# Tuning a nanobody against a DUF6922 protein

The surface this nanobody covers is a patch of helices and loops on a DUF6922 domain-containing protein from Capnocytophaga canis. It offers two tryptophans, a mostly hydrophobic stretch near the N-terminus, and polar side chains available for hydrogen bonding.

Target sequence: MNKDYQIVDFFPNWMFWEYDVSKLSFKEDKKLIIERVLNHSTLENLPQNIAILERLYNKKYITKVAVNSKSIYGNENIEFIALRYNVSPKKFYRYINQFYE

Starting nanobody: QVQLVESGGGSVQAGGSLRLSCVASGDTSNIVLWGWFRQAPGKEREGVAALNVKSFRTYYADSVKGRFTVSLDNAKNTVYLQMNSLKPEDTALYYCAAYLESSGSATRYSDTIYWGQGTQVTVSA

Computed backbone of the complex, before any changes:
């Protein structure tokens, strides 16, 4: 069965800078983990990090967290996430509409 | 190895302002996140503000949003904390912290965190 995995087995601790990452639980803190990885990833690392999240969590749950979060910033990240999960970028709280016509 | 030295602490009355500085020396090229924590007597240390040195995105504790600003001067290898509208509850020892990027392990991140010695901020009513 699953070993005692820690955040640092998958993600850098600076994404969770204000927490003691050894005390975070993949089960109990899954909303936080998804939000931080989606928000703090560079666009270059985001596909790899999303692939890791999808091995940890259900795709529908990741989508639900993403569109309901007020903590995911950056149009480039948001556009990638939206495309990946087939939702409109406009459903994201922090999306800045760049097209007026 | 990275060494961090804070300065700029002091005593001010409520409503006042202070600017903290943190100068980094040593092998600083791998710093990825750089910021500030604080600890009041009898309380746990808490995160205050941080800056990603590559993206320049900033992050703040809810208690300081709108009042504190973290910024970076790459030429001086210095991170700042501008503290405005200070309150007595901001009284604490303020620490600079730097998170270094892991060097390429495929199986586990081994992030390193360096801490400064702290600089005291005291806000009187």
């Amino acid at each position: 069965m699953n070993k005692d995995y820690q955040i640092v087995d998958f993600f850098p601790n600076w994404m969770f800078w204000e927490y003691d990452v050894s005390k975070l639980s993949f089960k109990e803190d899954k909303k936080l983990i998804i939000e931080r990885v989606l928000n703090h990833s560079t666009l270059e690392n985001l596909p790899q990090n999303i692939a890791i999240l999808e091995r940890l969590y259900n795709k529908k749950y990741i989508t639900k967290v993403a569109v309901n979060s007020k903590s995911i910033y950056g149009n480039e990240n948001i556009e990638f996430i939206a495309l990946r999960y087939n939702v409109s970028p406009k459903k994201f709280y922090r999306y800045i509409n760049q097209f007026y016509e | 190895q990275v060494q961090l030295v804070e300065s700029g602490g002091g005593s001010v009355q409520a409503g006042g302002s202070l600017r903290l500085s943190c100068v980094a020396s040593g092998d600083t090229s791998n710093i990825v996140l750089w910021g500030w924590f604080r600890q009041a007597p009898g309380k746990e240390r808490e995160g205050v503000a941080a800056l990603n040195v590559k993206s320049f995105r900033t992050y703040y504790a809810d208690s300081v949003k709108g009042r504190f600003t973290v910024s970076l001067d790459n030429a001086k290898n210095t991170v700042y904390l501008q503290m405005n509208s200070l309150k007595p509850e901001d009284t604490a020892l303020y620490y600079c912290a730097a998170y270094l990027e892991s060097s390429g392990s495929a199986t586990r991140y081994s992030d390193t965190i360096y801490w400064g010695q702290g600089t005291q901020v005291t806000v009187s009513a």

Residues are numbered sequentially along each chain, not by an antibody scheme. Every structure and binding outcome here is a computational prediction rather than a measurement.

At the start, binder residues V32 and L33 in CDR1, F37 in the framework, A50 and Y59 in CDR2, and Y99 in CDR3 gather around the target's W14 and W17. CDR2 also reaches target N39 and H40, while CDR3 follows the target from Q6 to N13. Each mutant is compared with the parent sequence, meaning the best design up to that point.

## 1. R57K + Y99W

The R57K + Y99W mutant is predicted to be a stronger binder than the parent sequence. In CDR2, lysine keeps arginine's hydrogen bonds to target N39, and also rests against target Y73 and bonds to its backbone. The backbone of binder T58 now bonds to that tyrosine too.

In CDR3, W99 still lies against target W14 and W17, while its hydrogen bond moves from the W17 backbone to N13. The added CDR2 contacts or the broader ring could be responsible. Both swaps carry forward.

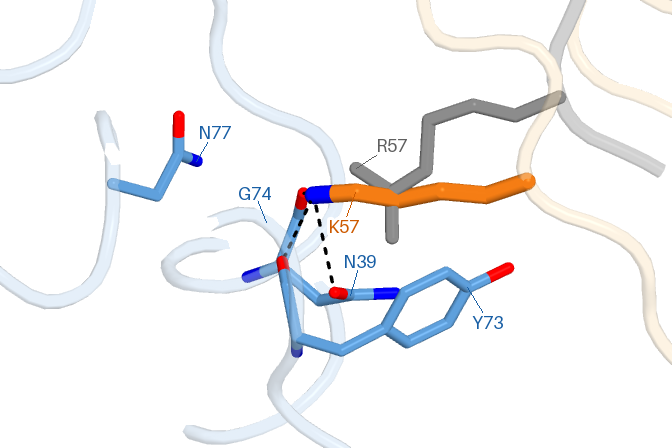
R57K near target N39, Y73, G74 and N77, with the old side chain in gray, the new one in orange and target residues in blue. Dashes in these pictures mark polar contacts in a single prediction; the text follows the consensus of the predictions, so the two can differ.

## 2. K57P

With K57P, predicted binding appears greatly diminished. Proline still touches target N39 and Y73, but lysine's hydrogen bonds disappear, as do those from binder T58 and Y59. Proline cannot donate a hydrogen bond and restricts the backbone, which probably unsettles this part of CDR2. K57 stays.

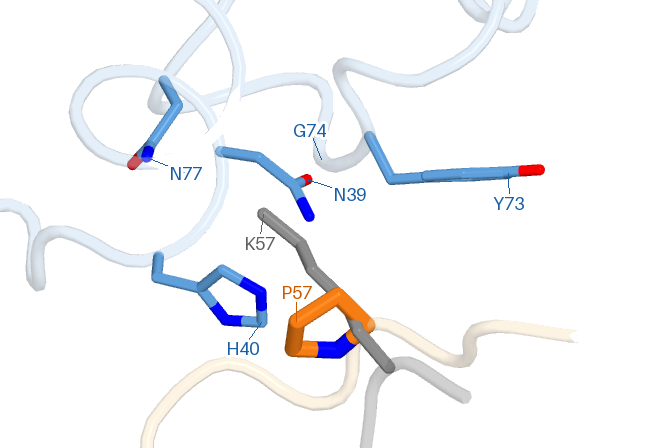
K57P beside target N39, H40 and Y73.

## 3. T58A + D111P

T58A + D111P destabilizes the modelled complex and is dropped. A58 preserves the bond to target Y73, which comes from the binder's backbone. In CDR3, P111 lies against target P12, N13 and W14 but gives up aspartate's bond to the N13 backbone.

Nearby, binder R108 leaves target V8, and the backbone bond of binder Y109 moves from target V8 to N13. This suggests that proline shifts the loop, although neither swap is isolated.

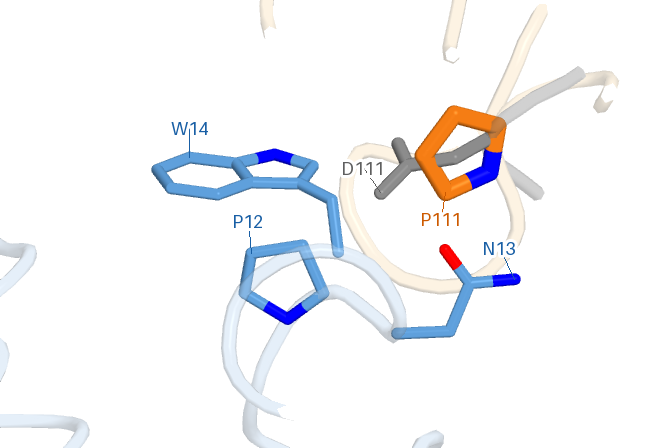
D111P beside target P12, N13 and W14.

## 4. K57Y + Y59I + W99I

After K57Y + Y59I + W99I, binding is expected to fall sharply. In the parent sequence, K57 and Y59 hydrogen-bond to the target's N39, H40 and Y73 region, while W99 covers target W14 and W17. The mutant cannot be placed reliably, so its contacts are unknown. Losing lysine's amine along with the rings at 59 and 99 plausibly costs both polar and hydrophobic contact. None of the swaps is kept.

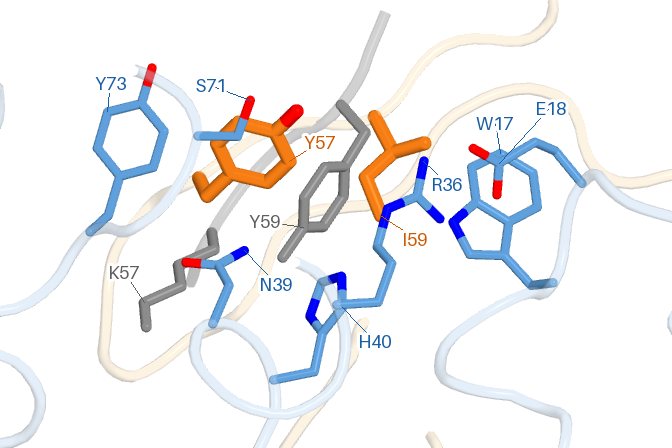
K57Y and Y59I with target residues including W17, N39, H40 and Y73.

## 5. V32Y

V32Y is predicted to lower affinity substantially. The original CDR1 valine sits against target W14, and the mutant yields no trustworthy bound structure. A reasonable inference is that this space suits a compact hydrophobic group and cannot hold a tyrosine ring. V32 remains.

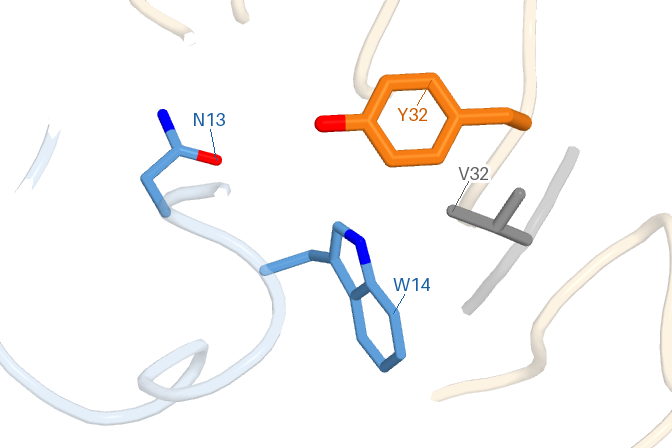
V32Y next to target N13 and W14.

## 6. L33Y

The computed affinity of L33Y trails that of the parent sequence. Like leucine, this CDR1 tyrosine contacts target W14 and W17, and it adds a hydrogen bond to target H40. Binder Y59, however, loses its bonds to target N39 and H40 while gaining contact with target Y73. The new bond seems to come at a neighbor's expense, and leucine is retained.

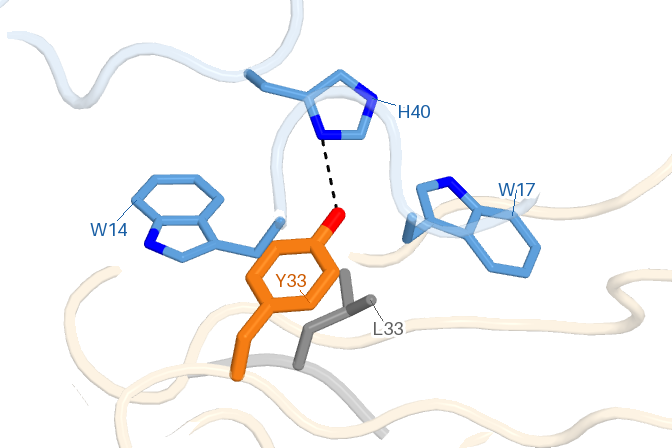
L33Y among target W14, W17 and H40.

## 7. Y109N + D111K

The Y109N + D111K mutant is modelled as a far weaker binder and is set aside. In the parent's CDR3, Y109 lies along target V8, F10, F11 and P12, and D111 bonds to the backbone of target N13. No dependable arrangement emerges for the mutant. It both removes a ring and reverses a charge, and this comparison cannot separate the two.

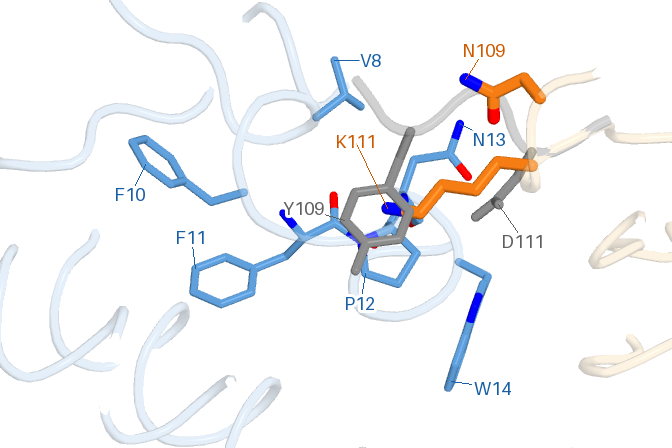
Y109N and D111K laid onto the earlier design's pose, near target V8, F10, F11, P12, N13 and W14.

## 8. N52Q + K54A + I113V

In the presence of N52Q + K54A + I113V, predicted binding appears enhanced. In CDR2, N52 only grazes target W14 and H40. Glutamine, one methylene longer, settles against both and hydrogen-bonds to the H40 backbone.

Binder position 54 remains in marginal contact with target T42, and CDR3 position 113 loses its faint touch on target N13. Glutamine's reach is the most visible explanation, though the other swaps may contribute. All three join the parent sequence.

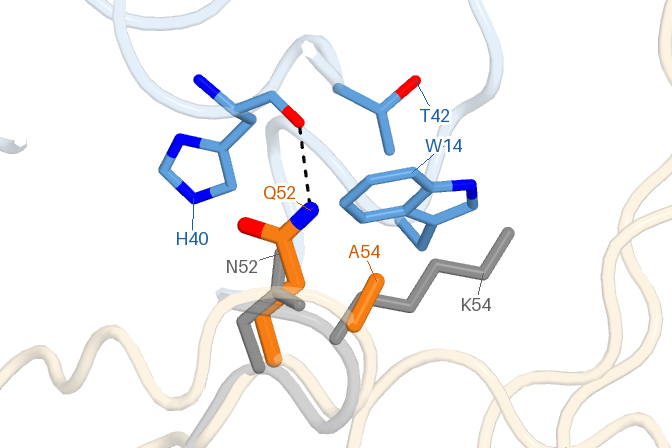
N52Q and K54A with target W14, H40 and T42.

## 9. K57L + T107K + D111L

K57L + T107K + D111L strongly destabilizes the predicted complex. L57 has no side-chain donor and merely brushes target N39, and binder T58 loses its bond to target Y73. In CDR3, K107 gives up threonine's light contact with target D9, while L111 bonds to target N13 through its backbone. Dismantling the polar contacts of CDR2 is a likely cost, but the charge changes in CDR3 could matter too. The parent sequence stands.

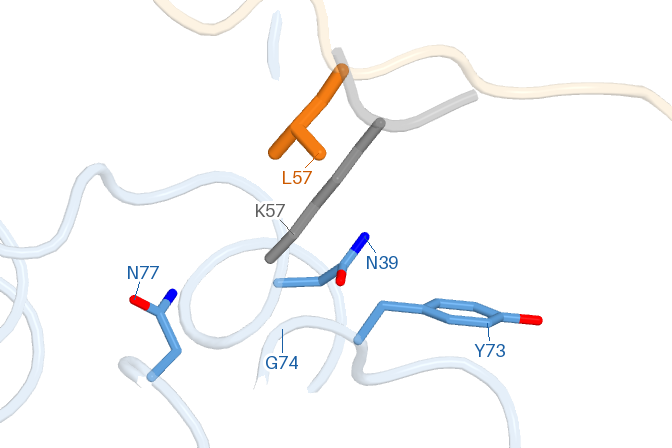
K57L near target N39, Y73, G74 and N77.

## 10. Y109N

After Y109N alone, computed binding is about unchanged, and the swap is not adopted. Tyrosine's backbone bond to target V8 and its contacts with target V8, F10, F11 and P12 all vanish, and asparagine finds no lasting partner. Binder D111 gains a backbone bond to target N13, while some CDR2 contacts are lost.

The contacts do not explain this tolerance. It does cast suspicion on D111K in mutant 7, although that mutant had a different parent.

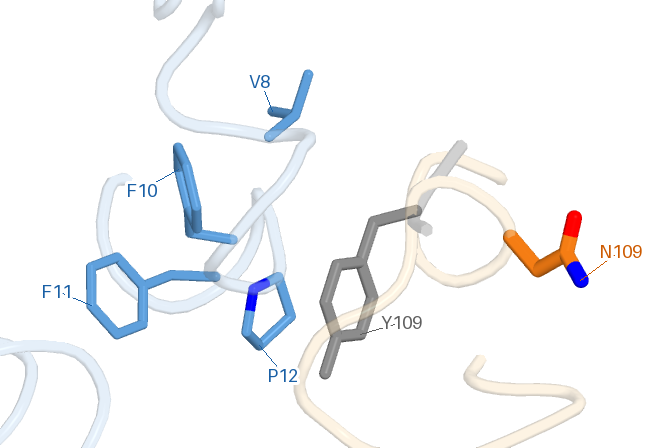
Y109N beside target V8, F10, F11 and P12.

## 11. Q52G + Y109R

Q52G + Y109R is predicted to be strongly affinity-lowering and is discarded. Glycine removes the side chain that reached target W14 and H40, and may make CDR2 more flexible. R109 keeps the backbone bond to target V8 without tyrosine's packing. Since position 109 tolerated asparagine, losing glutamine is the likelier cause, but arginine could carry its own penalty.

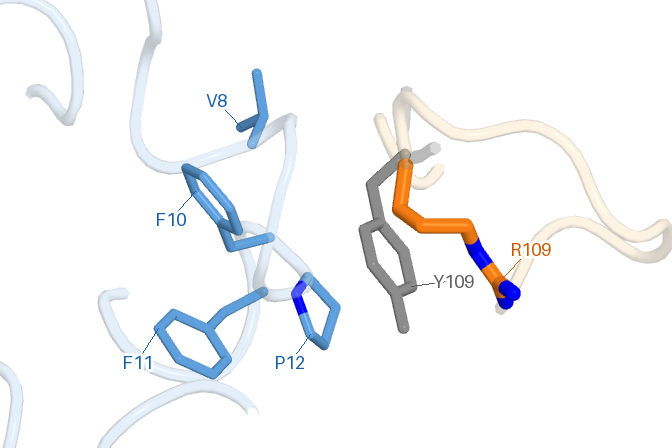
Y109R alongside target V8, F10, F11 and P12.

## 12. T112N

The modelled affinity of T112N exceeds that of the parent sequence. Threonine at this CDR3 position has no consistent target contact, and asparagine only skims target N13. Elsewhere, binder Y59 gains packing against target Y73, while binder K57 and D111 lose theirs against target N39 and N13, respectively. These small shifts offer no clear explanation. T112N carries forward.

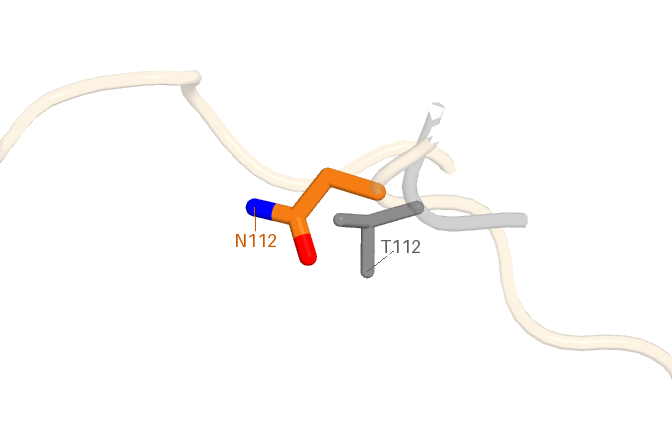
T112N, with no target residue close enough to be drawn.

## 13. D111S

The D111S mutant is predicted to be a much weaker binder. Aspartate hydrogen-bonds to target N13, and serine does too, even adding a backbone bond. The only contact lost is the packing of binder Y109 against target V8, which hardly accounts for so large a drop. Aspartate's charge or shape may help organize CDR3, and it stays.

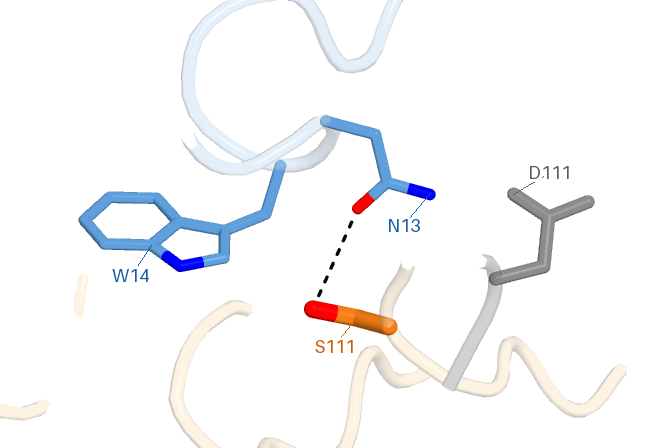
D111S next to target N13 and W14.

## 14. V32M + W99N

With V32M + W99N, modelled binding appears severely diminished. In the parent sequence, both positions press against target W14, and W99 also meets target W17. The mutant's placement is too uncertain to describe. A small polar asparagine is probably a poor substitute for an indole ring, and methionine may crowd the valine site. Neither is kept.

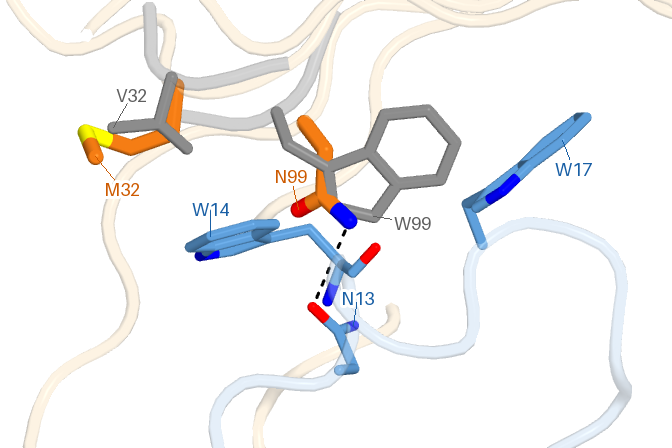
W99N and V32M around target N13, W14 and W17.

## 15. Q52L + Y109N + N112D

Q52L + Y109N + N112D greatly destabilizes the computed complex, so the parent sequence holds. Leucine contacts target W14 and H40 but cannot make glutamine's bond to the H40 backbone. N109 trades tyrosine's contacts for a glancing one with target N13, and D112 has no stable partner. Y109N was tolerated earlier, which points toward the missing bond at 52 or the new negative charge beside binder D111.

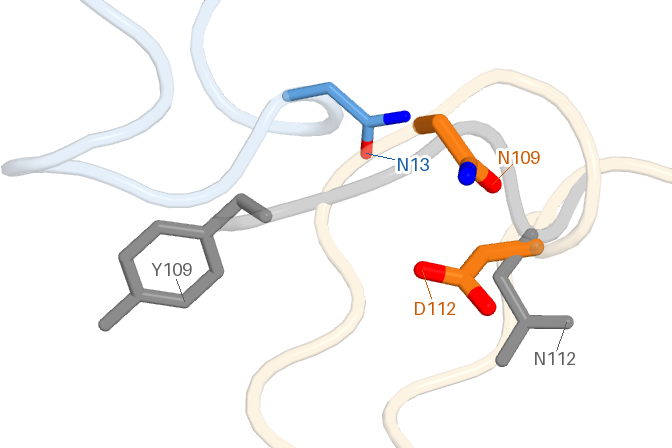
Y109N and N112D near target N13, with the old binder laid onto the new pose.

## 16. Q52V

After Q52V, predicted binding is sharply reduced. Valine still touches target W14, but the bond to the target's H40 backbone is gone. Binder Y59 gains a bond to target H40 and loses contact with target Y73. This single swap suggests that hydrophobic contact is not enough here, and that glutamine's length and amide matter. Q52 is retained.

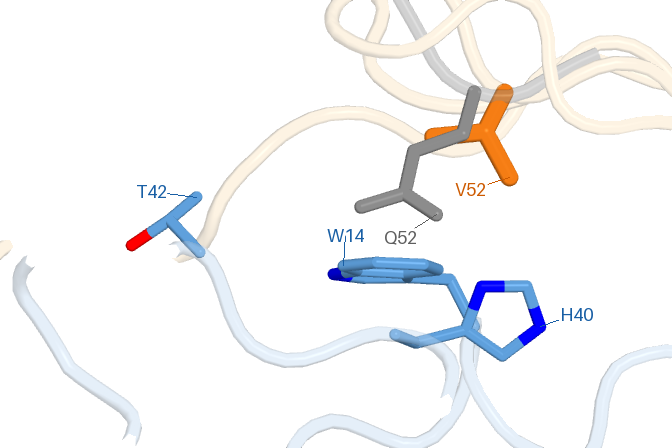
Q52V with target W14, H40 and T42.

## 17. T58W + Y59H

The expected affinity of T58W + Y59H falls short of the parent's. W58 keeps the backbone bond to target Y73 and adds packing against it. The smaller H59 still meets target W17 but loses tyrosine's contacts with target N39, H40 and Y73.

Binder Q52 gains a bond to target H40, but binder K57 loses one to target N39, and binder Y109 leaves target V8. The losses apparently outweigh the gains, and neither swap is kept.

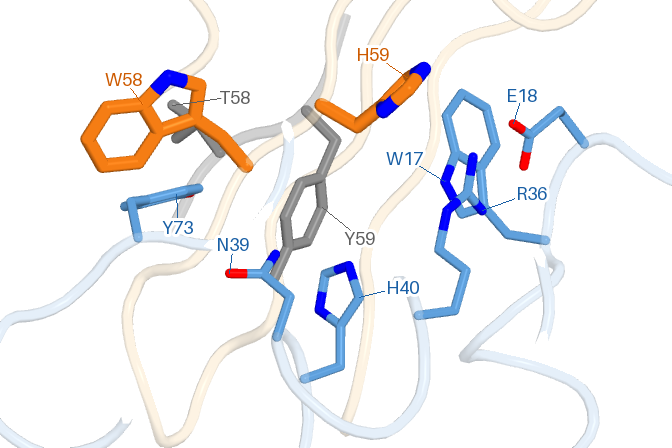
Y59H and T58W with target residues including W17, N39, H40 and Y73.

## The resulting design

The best design is mutant 12, which carries N52Q + K54A + R57K + Y99W + T112N + I113V. It is predicted to bind far better than the starting nanobody, and its interface is modelled with confidence.

Final sequence: QVQLVESGGGSVQAGGSLRLSCVASGDTSNIVLWGWFRQAPGKEREGVAALQVASFKTYYADSVKGRFTVSLDNAKNTVYLQMNSLKPEDTALYYCAAWLESSGSATRYSDNVYWGQGTQVTVSA

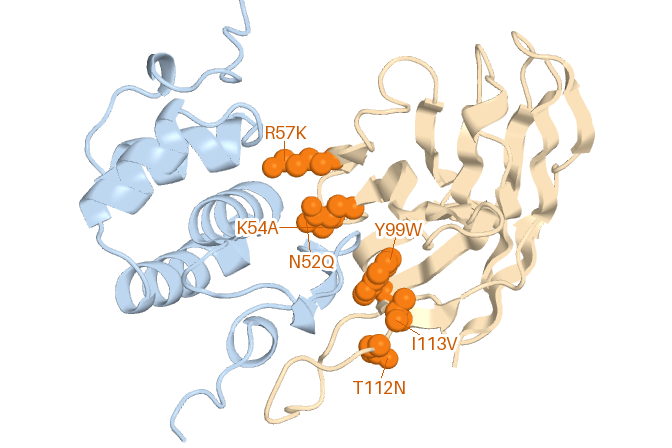
The final complex, with the target in pale blue, the binder in pale orange and side chains that differ from the start as orange spheres.

## What this target wants from a binder

The predictions favor a hydrophobic cradle for target W14 and W17, built from binder V32, L33, F37, A50 and W99. Aliphatic side chains do better than tyrosine at 32 and 33. A large aromatic seems to suit 99, although that position only changed alongside others.

Around target N39, H40 and Y73, they favor well-placed hydrogen bonds from CDR2: glutamine at 52, lysine at 57, the backbone at 58 and tyrosine at 59. Valine at 52 and proline at 57 are each very costly, and combinations that put leucine at either site also fare poorly.

Near target N13, they favor aspartate at binder position 111 and asparagine at 112, for reasons the contacts leave unclear. Binder R108 pairs with target D9 but was never varied, and binder Y109 can give way to asparagine despite its broad contact. The models argue against crowding the target's tryptophans, replacing the binder's D111, or trading the polar contacts of CDR2 for hydrophobic bulk.